The target is a halobacterial output domain-containing protein from Haloarcula.

Target sequence: MKRPVDPSTPVHIAVKETIAALEDCHPTQLGSLEMVVDGERLDAVLDAPSEELPMLFQYCGYTVSVDDTGTLCVEN

Starting nanobody, numbered sequentially along the chain: EVQLLESGGGLVQAGDSLRLSCAASGRISSNALVGWFRQAPGKEREFVAAIVWSGDLTYYADSVKGRFTISRDNAKNTVYLQMNSLKPEDTAIYYCAAPTIGGIVSTRREDEYDYWGQGTQVTVSS

Co-folded model of the target and the binder:
Amino acid sequence: MKRPVDPSTPVHIAVKETIAALEDCHPTQLGSLEMVVDGERLDAVLDAPSEELPMLFQYCGYTVSVDDTGTLCVEN
Amino acid sequence: EVQLLESGGGLVQAGDSLRLSCAASGRISSNALVGWFRQAPGKEREFVAAIVWSGDLTYYADSVKGRFTISRDNAKNTVYLQMNSLKPEDTAIYYCAAPTIGGIVSTRREDEYDYWGQGTQVTVSS
Repeated sequence: MKRPVDPSTPVHIAVKETIAALEDCHPTQLGSLEMVVDGERLDAVLDAPSEELPMLFQYCGYTVSVDDTGTLCVEN
Repeated sequence: EVQLLESGGGLVQAGDSLRLSCAASGRISSNALVGWFRQAPGKEREFVAAIVWSGDLTYYADSVKGRFTISRDNAKNTVYLQMNSLKPEDTAIYYCAAPTIGGIVSTRREDEYDYWGQGTQVTVSS
């Protein structure tokens, strides 16, 4: 599943909303994203140099990536 | 622990194709990342391509996009790099690598990768 991230939306929020929709639940029902990834690094991803992108992590059984076009990709 | 072994390198002419293999031994998580890097003489090692072990997510350096294809065969515990339309500037030692996934990983940065193969030489003559 791929979606663009609005530059005005923190990436960590976009991640939780996307996975909550895939799980058909509220974002508050998901495990803590801060236990998995550094939220500041994740939220700065859209400003990162291209050599640092894409960034990838595992969360809630999904593989999540954010690329240099601001696209969030979520697979399981 | 993961051990990685590259093979398939050789001497070819510009325009030729070559397929590299990265055989993994040990336990690989289904969500692991495997990458290819290369180092030309006198240059820093650079990112080439990466694939998520159990998914369809692939990533490519701009210099190889459209010419190289990364793939996997999980039954053989092997990742492949198909290199088409080879150029002399592709001459390098090619390494496969894998990070220890825990937190967020920058897929293109070599310092995010903890396990490395010994390398296989690719030489492209003009």

Every structure and binding effect here is a computer prediction, not a measurement.

Is the nanobody predicted to gain or lose affinity with p.Thr107Pro + p.Arg108Ser?

Result: It is predicted to lose affinity, so the starting design remains the parent, the best so far. In the binder's CDR3 loop, Thr107 makes a backbone hydrogen bond with target Pro54, and Arg108 bonds to the backbone of target Leu53. The variant has no reliable pose. Proline lacks a backbone NH and may break the pairing, but either replacement could be responsible.

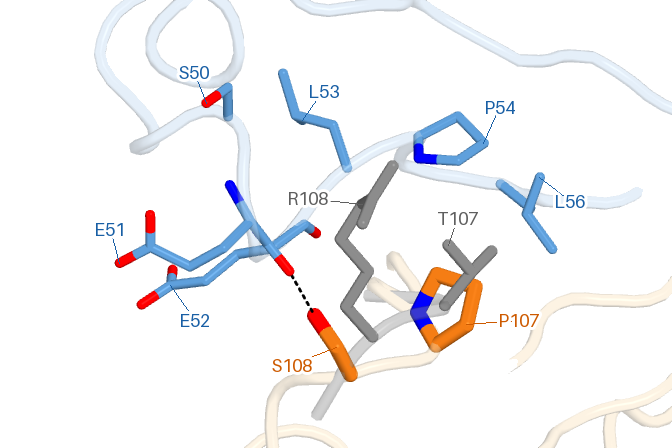
p.Thr107Pro + p.Arg108Ser near target Leu53 and Pro54, with old side chains gray, new ones orange and target residues blue. These views use one predicted model apiece and draw its polar contacts as dashes; only those that persist from model to model count as bonds in the text.

Compared with the parent, does p.Ile104Leu improve predicted binding?

Result: Yes, predicted binding improves, and this becomes the parent. CDR3's Ile104 sits against target Val37, Arg41, Leu42, Met55 and Phe57, a largely hydrophobic pocket. Leucine keeps the backbone hydrogen bond to Arg41 and trades Val37 for Leu56, while binder Leu33 and Ile101 gain contacts. Branching farther from the backbone may let the loop settle better.

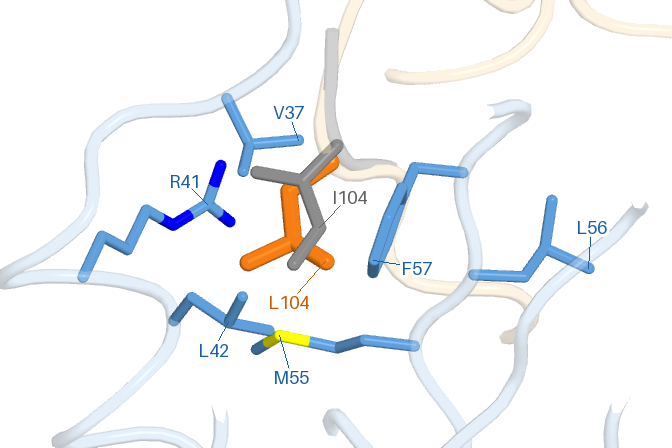
p.Ile104Leu among target Val37, Arg41, Leu42, Met55, Leu56 and Phe57.

Which way does predicted binding move with p.Val105Ile?

Result: Upward, and the replacement is kept. Binder Val105 pairs backbone to backbone with Leu56 on a target strand. Isoleucine preserves that bond and also packs against Leu56, probably thanks to its extra carbon. Elsewhere, binder Tyr59 gains a hydrogen bond to target Ser65.

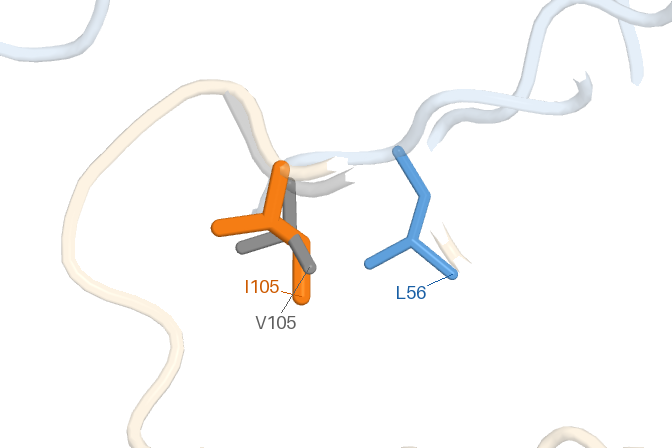
p.Val105Ile beside target Leu56.

Suppose you are deciding whether to order p.Gly103Val + p.Leu104Met. Is it expected to bind better or worse than the parent?

Result: Much worse, by prediction, so the parent stands. Binder Gly103 only grazes target Val36, Val37, Leu56 and Phe57, while Leu104 occupies the pocket. No dependable pose emerges for the variant. Valine may restrict the loop, or flexible methionine may fit less well; this step cannot separate them.

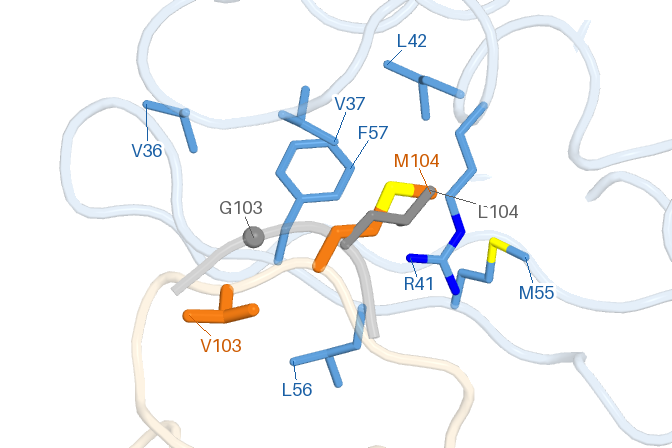
p.Gly103Val + p.Leu104Met near target Val36, Val37, Met55 and Phe57.

Pick the word for the predicted binding of p.Leu104Tyr: stronger or weaker?

Result: Weaker, by a large predicted margin, and leucine stays. Leucine nestles against target Leu42, Met55 and Phe57, whereas the tyrosine variant cannot be placed with confidence. A rigid ring with a polar hydroxyl plausibly suits this greasy pocket poorly.

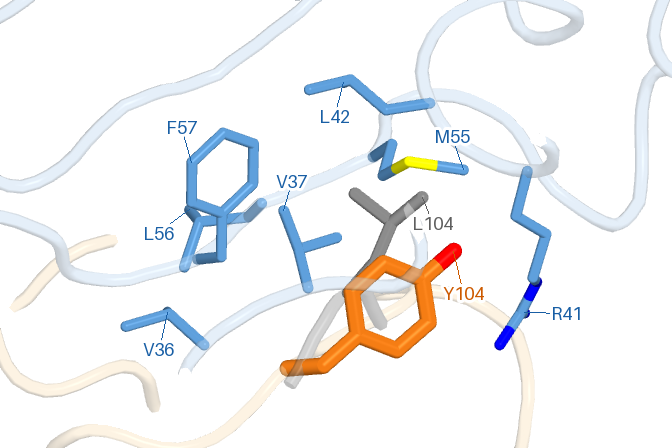
p.Leu104Tyr with target Arg41, Leu42, Met55 and Phe57.

Should p.Ser106Val + p.Arg108Trp go into affinity maturation?

Result: No; the pair is predicted to undermine binding severely and is dropped. In the parent, Ser106 hydrogen-bonds to the backbone of target Glu52, and Arg108 to that of Leu53. The variant's pose is uncertain. Losing the serine hydroxyl or adding a bulky indole could each disturb this polar edge.

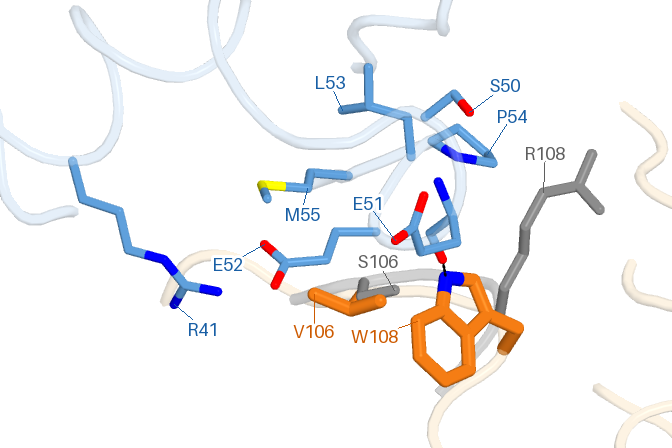
p.Ser106Val + p.Arg108Trp near target Glu51, Glu52 and Leu53.

Does p.Gly55Thr + p.Thr107Val gain or lose predicted affinity?

Result: It gains predicted affinity, and both replacements enter the parent. In the binder's CDR2, Gly55 has no lasting contact, but threonine reaches target Glu75 and Asn76. Binder Val107 gives up threonine's side-chain hydrogen bond to target Pro54, yet keeps the backbone pairing and the packing on Pro54 and Leu56. Binder Ser106 and Arg108 lose some packing. The hydroxyl at 107 looks dispensable, though neither replacement can take the credit alone.

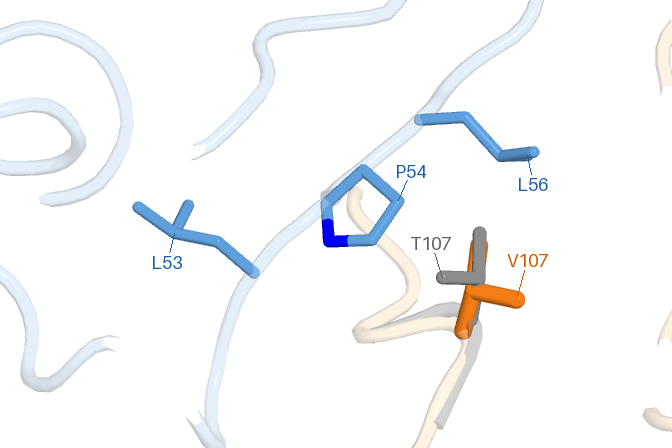
p.Thr107Val beside target Leu53, Pro54 and Leu56.

Relative to the parent, is predicted binding improved by p.Ser106Arg?

Result: No, it is predicted to be on a par, and serine stays. Arginine exchanges serine's bond to the target Glu52 backbone for a salt bridge with that residue and packing on Glu52 and Met55. It also brings positive charge close to target Arg41, so the gains and costs may cancel.

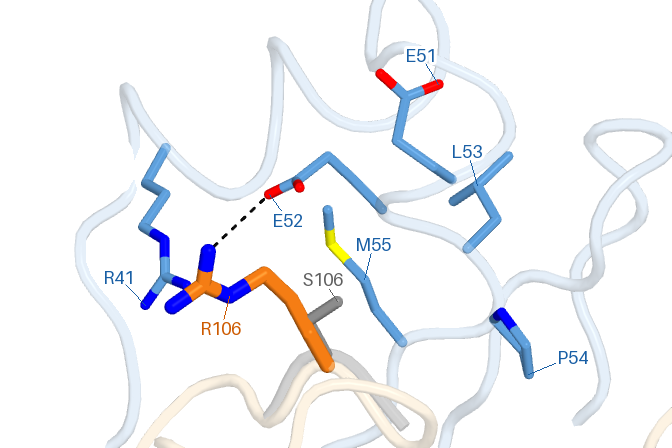
p.Ser106Arg with target Arg41, Glu52 and Met55.

In which direction does p.Leu57Met + p.Gly103Ser shift predicted binding?

Result: Downward, so the parent is unchanged. CDR2's Leu57 lies on target Cys73 and Glu75, and methionine adds Thr63. Binder Ser103, like glycine, only brushes the target. These contacts do not explain the decline. One possibility is that the loop needs glycine's backbone freedom.

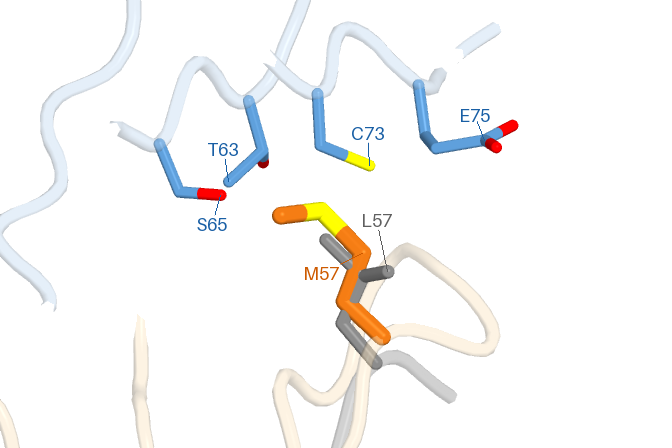
p.Leu57Met beside target Thr63, Cys73 and Glu75.

If you ordered p.Leu104Phe, would you expect it to bind better or worse than the parent?

Result: Worse; predicted binding drops, and leucine is retained. Phenylalanine additionally reaches target Val37 and Val45 but loses the backbone hydrogen bond to Arg41. Binder Leu33, Thr55 and Leu57 each lose a contact too. The ring seems to fit only by shifting the binder, so touching more of the pocket need not help.

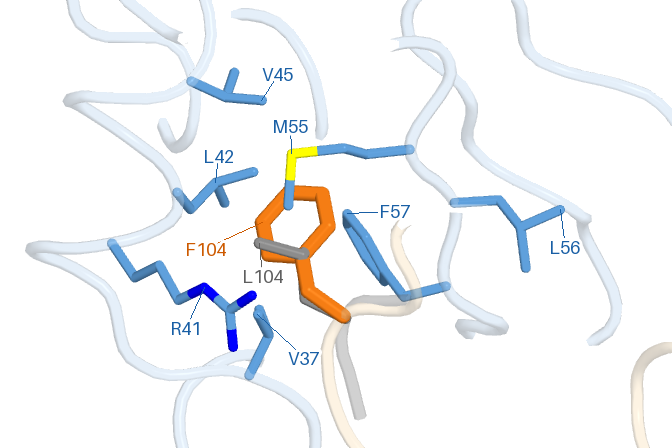
p.Leu104Phe among target Val37, Arg41, Val45 and Phe57.

Stronger or weaker: which describes the predicted binding of p.Val52Ile + p.Arg109Tyr?

Result: Weaker, in the prediction, and neither is kept. CDR2's Val52 touches target Thr63, and isoleucine adds Leu56. In CDR3, Tyr109 swaps arginine's salt bridge with target Glu52 for a hydrogen bond and packing. Either larger hydrophobic shape might fit awkwardly, but the contacts reveal no clear cause.

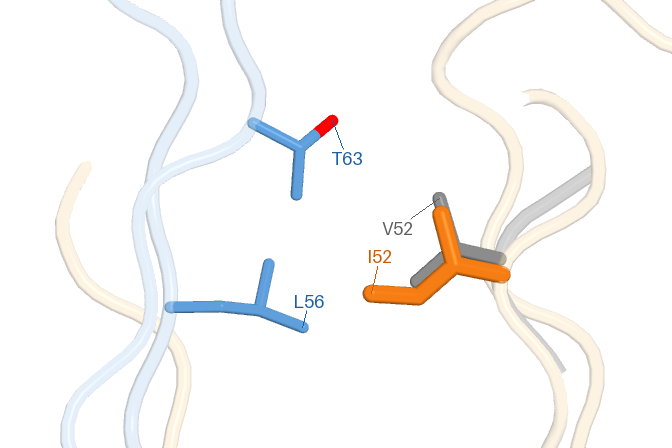
p.Val52Ile near target Leu56 and Thr63.

Does p.Leu57Met + p.Arg109Leu belong in affinity maturation?

Result: Yes; it is predicted to boost binding and becomes the parent. Binder Met57 again adds target Thr63, while Leu109 packs against target Glu52 in place of the salt bridge. Binder Ser106 regains packing on Glu52, and Leu104 loses its touch on Leu56. The salt bridge appears unnecessary. Since Met57 also features in a losing pair, its partner replacement matters, and its own effect is unresolved.

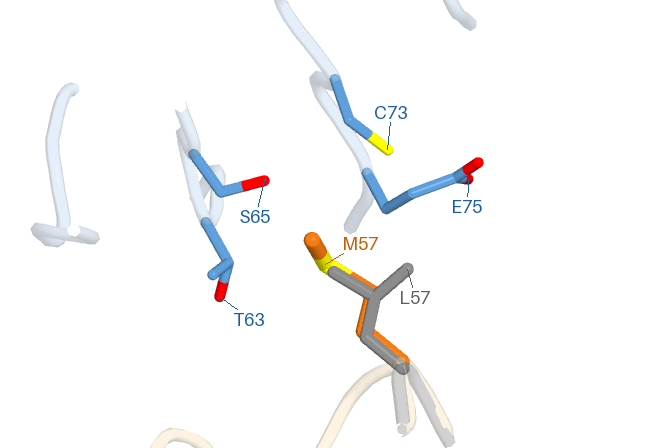
p.Leu57Met with target Thr63, Ser65, Cys73 and Glu75.

Is affinity predicted to be gained or lost with p.Leu104Ala?

Result: Lost, according to the prediction, so the parent stands. Alanine still touches target Val37, Met55 and Phe57, but loses Leu42 and both the packing and the hydrogen bond with Arg41. Binder Tyr59, Ser106 and Leu109 pick up contacts, apparently too little to make up for an underfilled pocket.

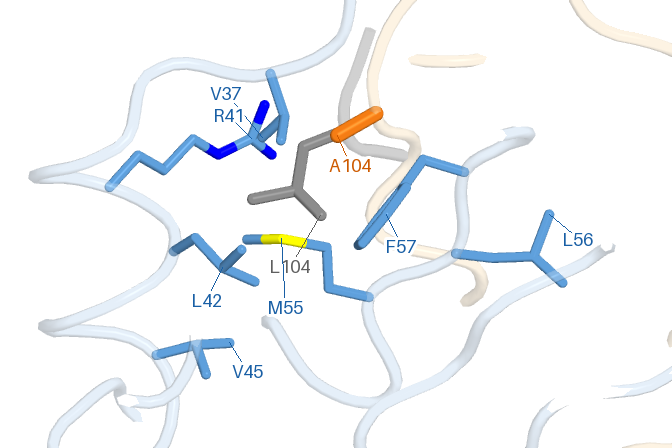
p.Leu104Ala among target Val37, Leu42, Met55 and Phe57.

Against the parent, does p.Gly103Met + p.Leu104Asn show improved predicted binding?

Result: No, predicted binding declines sharply, and the pair is discarded. Binder Met103 only skims target Leu56. Of leucine's pocket contacts, Asn104 keeps just Val37 and Phe57. Asparagine is close to leucine in size, but its polar amide is probably costly to bury here. The loss of glycine may contribute too.

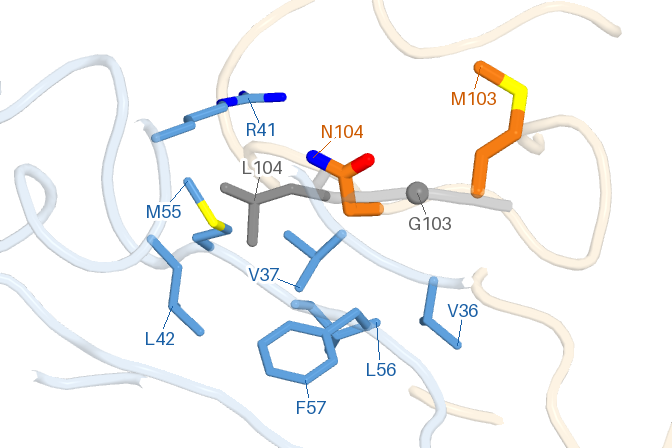
p.Gly103Met + p.Leu104Asn near target Val37, Leu56 and Phe57.

Where does predicted binding go with p.Leu104Trp?

Result: Steeply downward, leaving the parent in place. Tryptophan reaches target Val45 but loses Phe57 and the backbone bond to Arg41. Together with phenylalanine and tyrosine, it suggests that this pocket accommodates aromatic rings poorly.

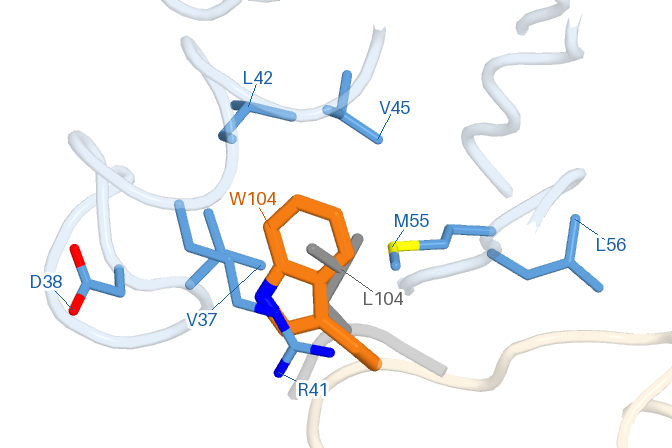
p.Leu104Trp with target Arg41, Leu42, Val45 and Met55.

Before ordering p.Gly103Tyr, should you expect better or worse binding than the parent's?

Result: Worse; predicted binding falls, and glycine stays. Despite its size, tyrosine only grazes target Leu56 and Phe57, and glycine's faint contact with Val36 goes. This step isolates binder position 103 and supports the idea that a side chain here hinders the loop while adding little contact.

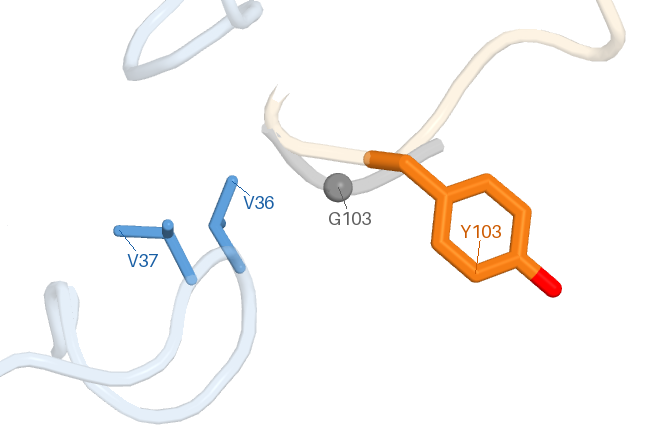
p.Gly103Tyr near target Val36 and Val37.

Choose the word for the predicted binding of p.Pro99Val + p.Glu112Thr: stronger or weaker?

Result: Stronger, by prediction, and both are carried forward. In CDR3, neither Pro99 nor Val99 holds a steady contact with the target. Binder Glu112, originally salt-bridged to target Arg41, scarcely reaches it in the parent, and threonine makes no stable contact. The gains lie elsewhere: binder Ile101 packs on target Leu56 and Phe57, and Tyr59 bonds to Ser65. A subtle change in loop shape is plausible, though it cannot be assigned to either replacement.

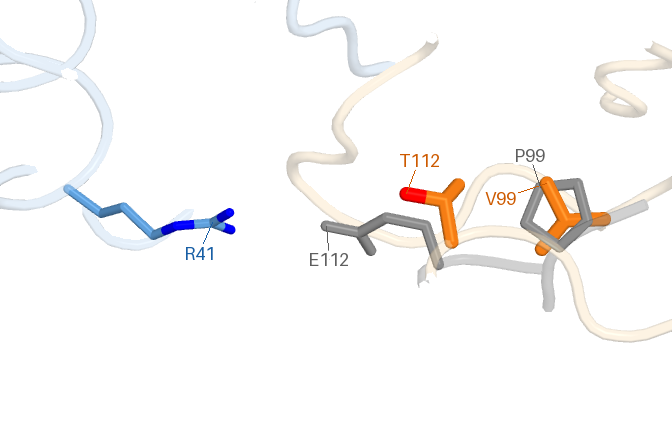
p.Pro99Val + p.Glu112Thr with target Arg41.

That variant is the best overall, with a confidently modelled interface and far better predicted binding than the start. It carries p.Gly55Thr + p.Leu57Met + p.Pro99Val + p.Ile104Leu + p.Val105Ile + p.Thr107Val + p.Arg109Leu + p.Glu112Thr.

Final sequence: EVQLLESGGGLVQAGDSLRLSCAASGRISSNALVGWFRQAPGKEREFVAAIVWSTDMTYYADSVKGRFTISRDNAKNTVYLQMNSLKPEDTAIYYCAAVTIGGLISVRLEDTYDYWGQGTQVTVSS

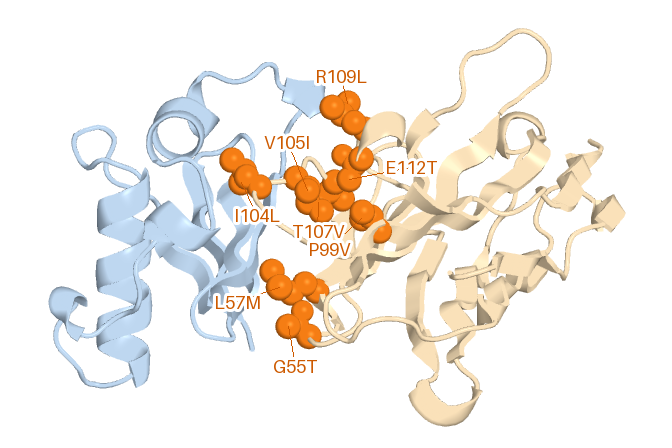
The whole final complex, with the target pale blue, the binder pale orange and side chains that differ from the start as orange spheres.

The predictions favor a binder whose CDR3 pairs with the target's backbone and adds medium-sized aliphatic side chains. Leucine at binder position 104 best suits the pocket formed by target Arg41, Leu42, Met55 and Phe57. Isoleucine at 105 and valine at 107 bond to the backbones of target Leu56 and Pro54 while packing against them, supported by Ile101. At the polar edge, binder Ser106 and Arg108 bond to the backbones of target Glu52 and Leu53, and leucine serves at 109 without a salt bridge.

CDR2 supplies a second patch. Binder Val52, Thr55 and Met57 cover target Thr63, Cys73, Glu75 and Asn76, while Tyr59 packs on Pro54 and Leu56 and bonds to Ser65. From CDR1, Asn31 bonds to target Gln58.

The predictions disfavor aromatic rings or alanine at binder position 104, and every tested departure from Gly103. With less certainty, because they come from paired replacements, they also argue against a polar residue at 104, proline at 107, and changing Ser106 and Arg108 together to hydrophobic residues.